Student: What surface does the binder cover? The target is annotated as angiotensin-converting enzyme 2 from Pentapetalae, possibly just one domain, and the binder is an antibody Fv.

Target: MSDSSSQYIHMVQHLIEECIIFNMSQEECMNALSKHANIQPIITSTVWKELEKENKEFFEAYNKKRV

Starting binder: VH: QVQLKESGPGLVAPSQSLSITCTVSGFPVSDYSVNWVRQPPGKGLEWLGMIEADGSTYYNSALKSRLSISKDNSKSQVFLKMNSLHTDDTARYYCARSKLFRITYWGQGTTLTVSS VL: DIQMTQSPASLSASVGETVTITCRASGNINDNLAWYQQKQGKSPQLLVYYADFLADGVPSRFSGSGSGTQYSLKINSLQPEDFGSYYCQHYDGGSWTFGGGTKLEIK

The two are predicted to dock like this:
């Protein structure tokens, strides 16, 4: 994986974390990043799922509270 | 077992620079964020900045011009540098591990005194 | 940057009492707030994250609440080990901010 690909994934993760700070769902985040940052939703969903895997307790709380 | 330990100079003169090392064990610094937090004597906590697992750095905006955080993954060490020290920089300095917005493990801290 | 105003700065209470500590943010922080406890001479420890979820091992007599710009930590039935300092902390992607702290002392 090149430095460019790693930098791209890091950027996507940072944007996802910003979406989380604004209490967005995974779907809302996928839509926002597609519309405003031209990021393919499949990339966003993949990075989101990795974040969930690494942070299970936080995402259980986040998903429970988010309506 | 997760542990973090700060090591620094203890006493530094004004206008000089500070270097503090955080040595960690029980986790790879390539997988977690490490934060720097200070606490002046008898006062509250102040976040200084962090370095993320991938090496990205973030700083307290009020102190950003004087701060530098870096790390060495192979040595399990995180470094804080602060330039242009004042007596107001006298504090206990902590390194602390975070994972997605939560600081869950803290070092015991090391005291820095900035004095003529 | 969001500023956090924590009150009271100090509080005296007896074992068995219930106390409440408050943090007010300068803007909506979307429940992106944690609470930390620091016993005298010790490092801080996480109590509450995402406004009202208890960290592992934290007694149920602690509870967080609030939304928007105003948040609280409640400690029911104070125990001797609860005396110390408490800090709220707001987080966003690149800027983390502690409140000024509340020192909880035995009466």

Tutor: It covers a mostly helical face, where hydrophobic I20, I21 and F58 lie among polar residues such as H10, E17, E57 and K65. Target residues have no prefix, while H: and L: mark the binder's heavy and light chains, each numbered sequentially. All structures and binding outcomes here are computed estimates, and none has been measured.

Student: Does the H:S56→A variant hold onto the target as well as before?

Tutor: Yes, about as well, the prediction says. This CDR-H2 serine has no steady partner and alanine only grazes H14, so the hydroxyl seems dispensable. The starting design stays.

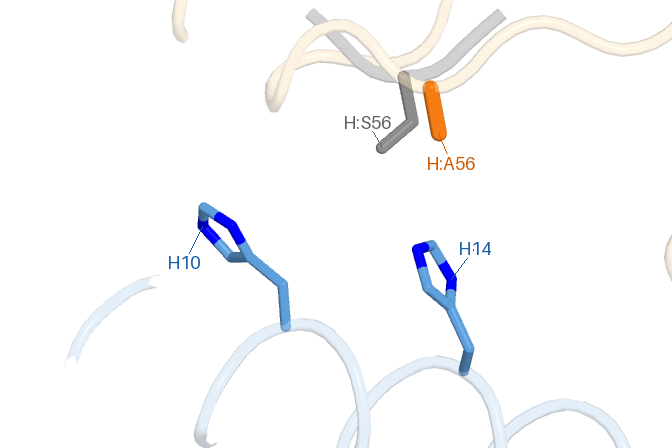
H:S56→A near H10 and H14, with the old side chain gray, the new one orange and target residues blue. These views use one predicted model apiece and draw its polar contacts as dashes; the text goes by what most predictions agree on, which may be fewer bonds.

Student: What does L:Y50→T do to binding strength?

Tutor: Predicted strength decreases, so tyrosine stays. In CDR-L2 it hydrogen-bonds to N23 and lies against Y62 and K65. Threonine keeps only the K65 contacts, and L:N30 also loses its bond to N23. The short side chain probably cannot span this patch.

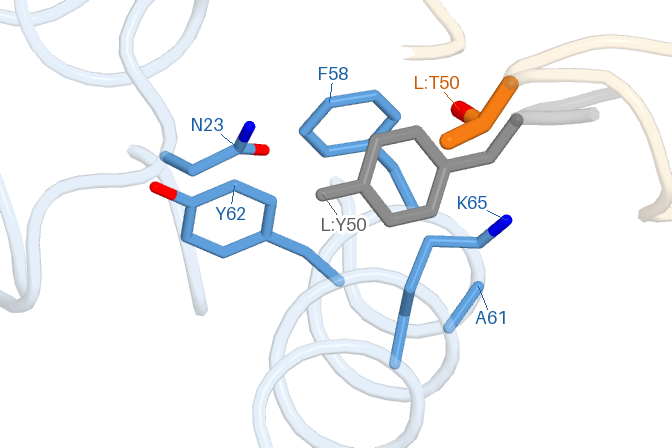
L:Y50→T with N23, Y62 and K65.

Student: How does affinity change with L:Y49→K/L:F53→Y?

Tutor: Predicted affinity falls sharply, and neither is kept. Framework L:Y49 originally rests on F58, and L:F53 in CDR-L2 on A61, K64 and K65. The variant cannot be placed reliably, so its contacts are unknown and neither substitution can be singled out.

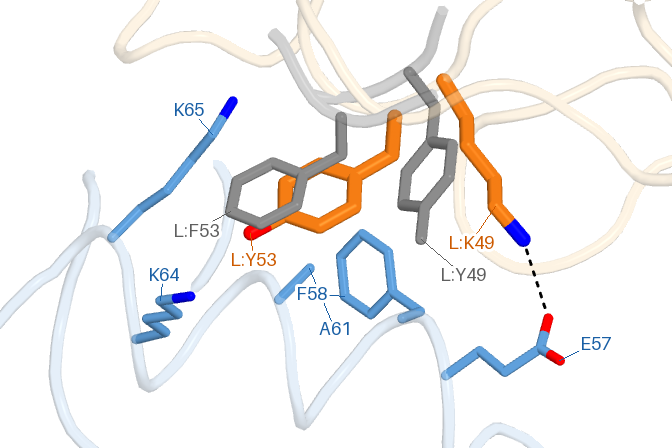
L:Y49→K/L:F53→Y with F58, A61, K64 and K65.

Student: How does H:D54→A/L:Y91→L affect the favourability of binding?

Tutor: It goes far down in the model, and both are dropped. Beforehand, H:D54 in CDR-H2 sits against H10 and L:Y91 in CDR-L3 brushes F58. No trustworthy complex emerges afterwards, leaving the cause open.

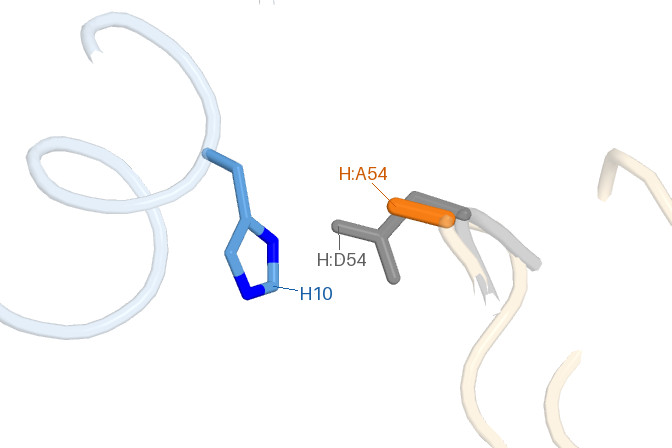
H:D54→A and target H10, with the variant superimposed on the earlier pose.

Student: Which way does L:F53→I push binding?

Tutor: Upward, by prediction, making this the best design so far. Isoleucine keeps A61 and exchanges K64 and K65 for E57. The heavy chain gains contacts with H10, while L:N30 lets go of its bond to N23 and L:N32 of I21. The compact, branched side chain may let the whole Fv settle differently.

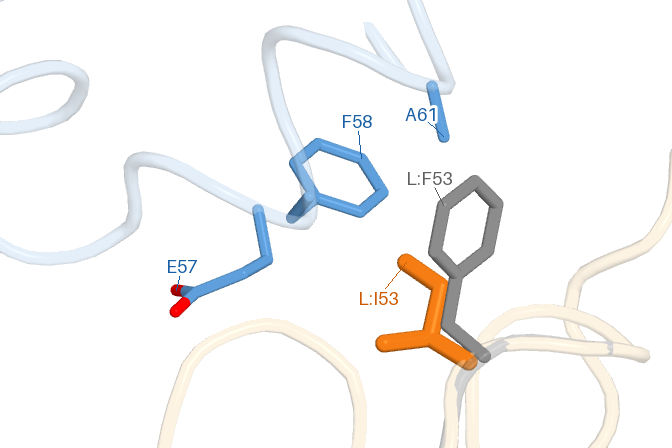
L:F53→I with E57, F58 and A61, the old binder superimposed on the new pose.

Student: Does the H:D54→S variant hold on as well?

Tutor: Yes, it is expected to hold about equally. Serine only skims Q7 and H10, where aspartate made fuller contact with H10, and H:D31 loses its hydrogen bond there. The charge appears unnecessary, but the best design so far is unchanged.

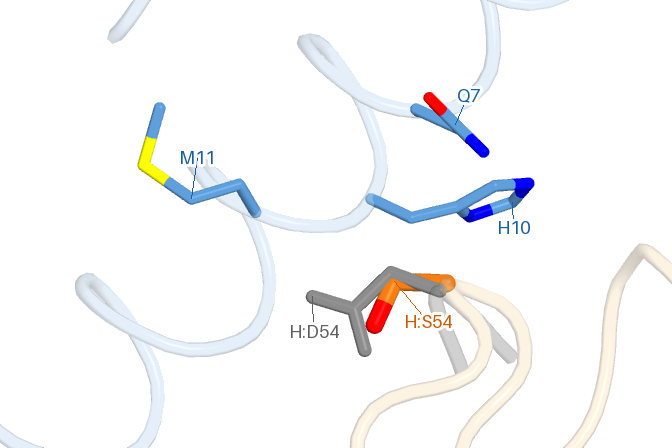
H:D54→S with Q7, H10 and M11.

Student: What is the impact of L:N30→D/L:I53→F on binding strength?

Tutor: Computed strength decreases greatly, and both are discarded. Position 30 in CDR-L1 goes from lightly touching I21 and N23 to just N23. Phenylalanine trades E57 for K65, and L:Y50 leaves F58. Undoing the earlier gain plausibly contributes, though the added charge may too.

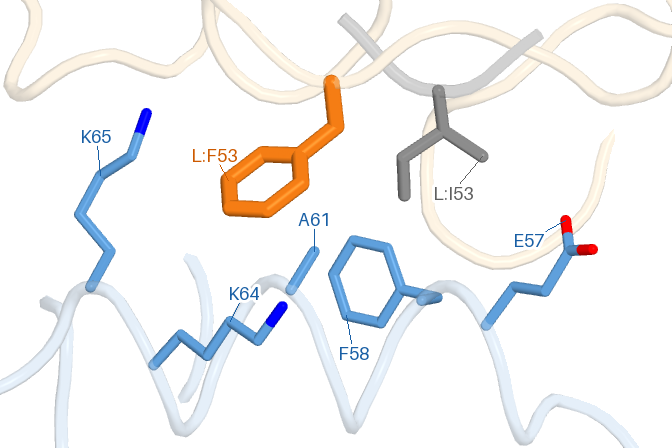
L:I53→F with E57, F58, A61 and K65.

Student: What happens to affinity with H:F101→L/L:G93→W?

Tutor: Predicted affinity falls, so neither is adopted. In CDR-H3, phenylalanine reaches E17, I20, I21 and F58, but leucine reaches only the isoleucines. In CDR-L3, glycine's faint contact with E18 and I21 gives way to tryptophan pressing on E18 and F22. H:E52 also ends up near E18, a possible repulsion. Either substitution could be responsible.

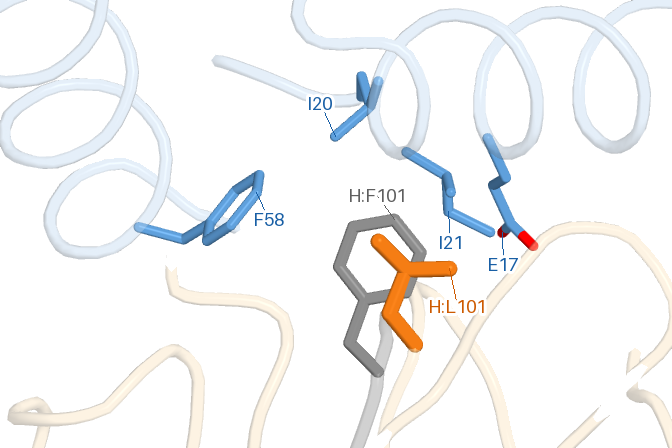
H:F101→L with E17, I20, I21 and F58.

Student: How favourable is binding after L:Y49→M?

Tutor: Much less favourable in the model, so tyrosine remains. It only brushes E57 and F58 in the best design so far, whereas methionine settles against F58. However, L:Y50 loses A61 and L:I53 loses E57. The ring may support its neighbours, although the contacts hardly explain so large a drop.

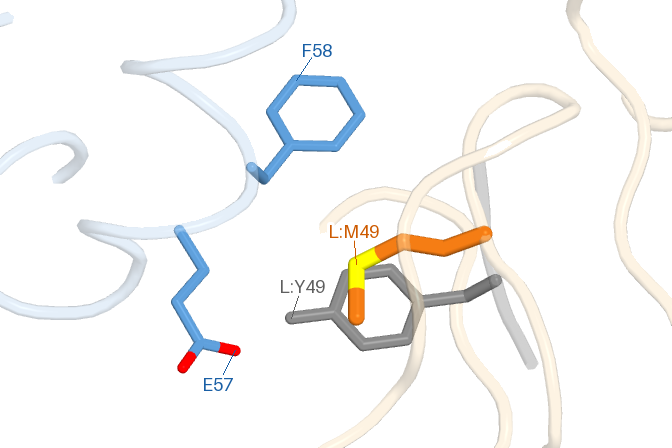
L:Y49→M with E57 and F58.

Student: In which direction does L:Y49→G move binding?

Tutor: Steeply downward, as predicted, and it is set aside. Glycine removes the side chain beside E57 and F58, and no dependable binding geometry is found. Together with methionine, this suggests that tyrosine matters more than its light contacts imply.

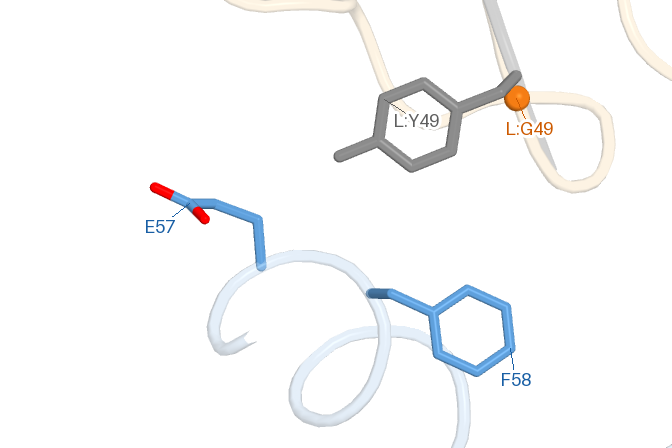
L:Y49→G with E57 and F58.

Student: Does the H:I103→L/L:D31→N variant keep its hold?

Tutor: Yes, and the predicted hold is even better, so both enter the best design so far. Position 103 in CDR-H3 has no regular target contact either way. In CDR-L1, asparagine gives up aspartate's salt bridge and merely grazes K65. H:E52 no longer sits close to E17, which may ease repulsion, but the credit cannot be divided.

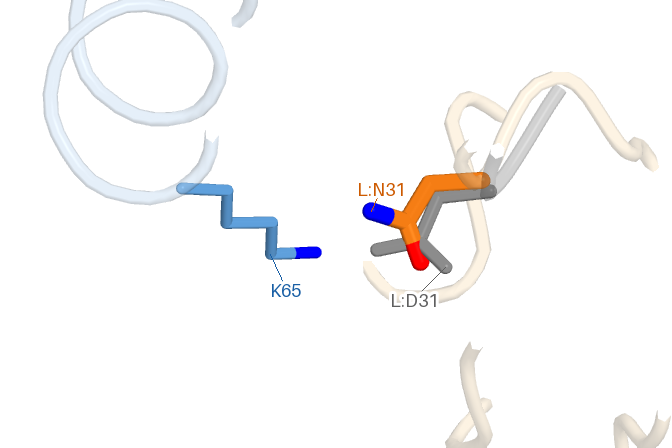
L:D31→N with K65.

Student: How does binding strength respond to H:R102→D/L:A51→T?

Tutor: Modelled strength increases, and the pair joins the best design so far. Position 102 in CDR-H3 loses its hydrogen bond to N55, and position 51 in CDR-L2 its slight contact with K65. Neither new residue steadily touches the target. Instead, L:Y49 hydrogen-bonds to E57, L:N30 meets N23 and L:N31 leans on K65. The benefit looks indirect and could come from either substitution.

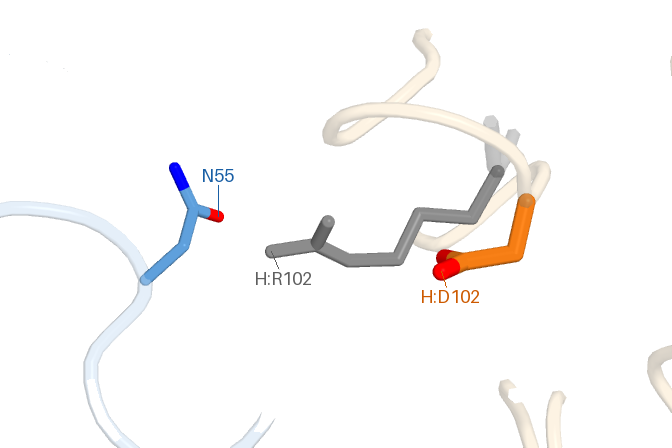
H:R102→D with N55.

Student: How does affinity change with H:F101→L alone?

Tutor: Predicted affinity holds about steady, and phenylalanine stays. Leucine retains E17 and I21 but loses I20 and F58, while new heavy-chain contacts with S6, Q7 and H10 may compensate. In this background, a smaller hydrophobic residue seems sufficient.

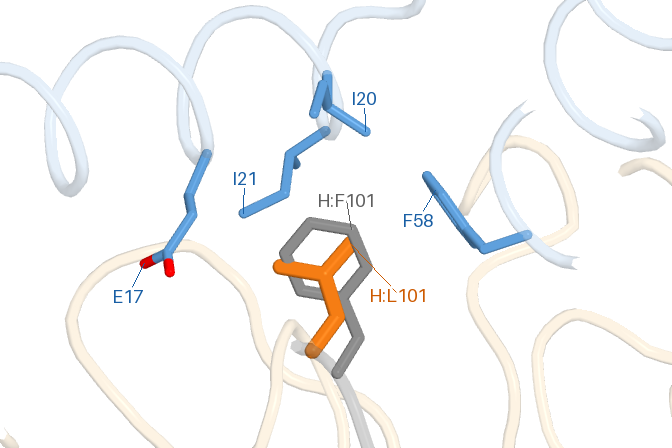
H:F101→L with E17, I20, I21 and F58.

Student: And how does H:F101→L/L:W96→Y affect favourability?

Tutor: Computed favourability goes down, so the pair is left out. Leucine again touches E17 and I21, and position 96 in CDR-L3 has no steady target contact before or after. L:N30 loses I21 and N23, and H:A53 loses H10. Since leucine alone is tolerated, L:W96→Y or its combination with leucine is implicated, perhaps through altered support for the loops.

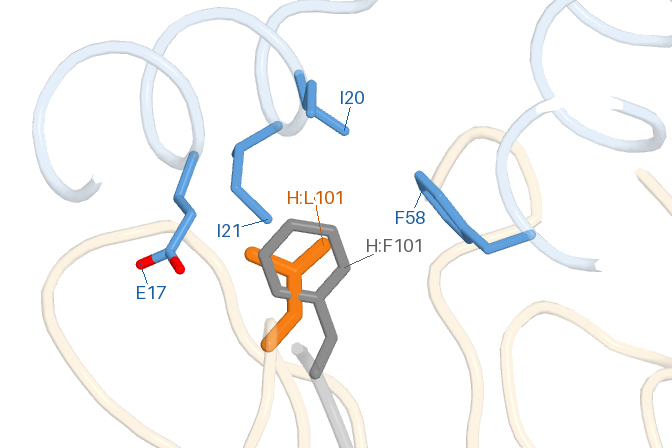
H:F101→L, from the double variant, with E17, I20, I21 and F58.

Student: Which way does L:D52→H push binding?

Tutor: Downward in the prediction, so aspartate is retained. This CDR-L2 residue forms a salt bridge with K65, whereas histidine just skims A61. L:Y50 also loses K65, and L:N30 loses N23. Removing the negative charge probably loosens this edge of the interface.

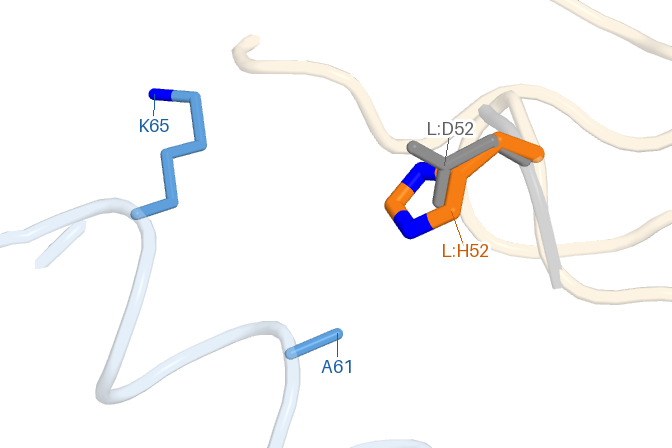
L:D52→H with A61 and K65.

Student: Which design comes out best overall?

Tutor: The one carrying H:R102→D/H:I103→L/L:D31→N/L:A51→T/L:F53→I. It is predicted to bind far better than the starting design, with a confidently modelled interface.

Its sequence: VH: QVQLKESGPGLVAPSQSLSITCTVSGFPVSDYSVNWVRQPPGKGLEWLGMIEADGSTYYNSALKSRLSISKDNSKSQVFLKMNSLHTDDTARYYCARSKLFDLTYWGQGTTLTVSS VL: DIQMTQSPASLSASVGETVTITCRASGNINNNLAWYQQKQGKSPQLLVYYTDILADGVPSRFSGSGSGTQYSLKINSLQPEDFGSYYCQHYDGGSWTFGGGTKLEIK

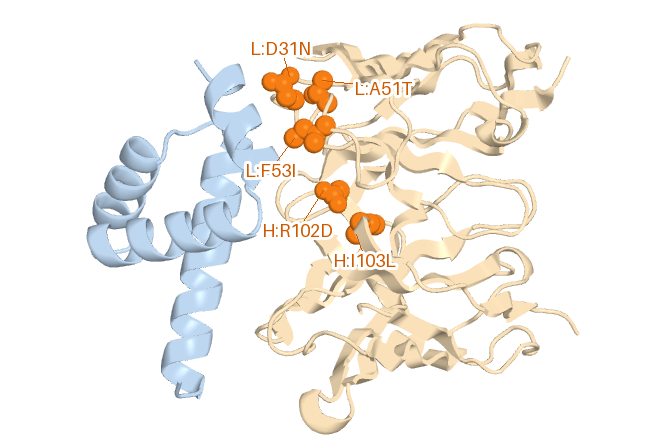
The final complex, with the target pale blue, the binder pale orange and side chains that differ from the start as orange spheres.

Student: So what does this target want from a binder?

Tutor: The predictions favor tyrosine at L:49, bonding to E57, and a broad aromatic ring at L:50, covering F58, A61, Y62 and K65. Beside them, they favor aspartate at L:52 to pair with K65 and compact, hydrophobic isoleucine at L:53 against E57 and A61.

H:L100 and H:F101 cover the patch around E17, I21 and F58, where leucine can also serve at H:101. L:N30 and L:Y91 add contact with I21, while H:E52 and H:A53 meet H14 and H10. The salt bridge from L:31 and the hydrogen bond from H:102 appear expendable, at least alongside their partner substitutions.

The predictions argue against replacing L:Y49, shrinking L:Y50 or removing the charge at L:52. They also suggest caution with L:W96, even though it makes no steady contact with the target.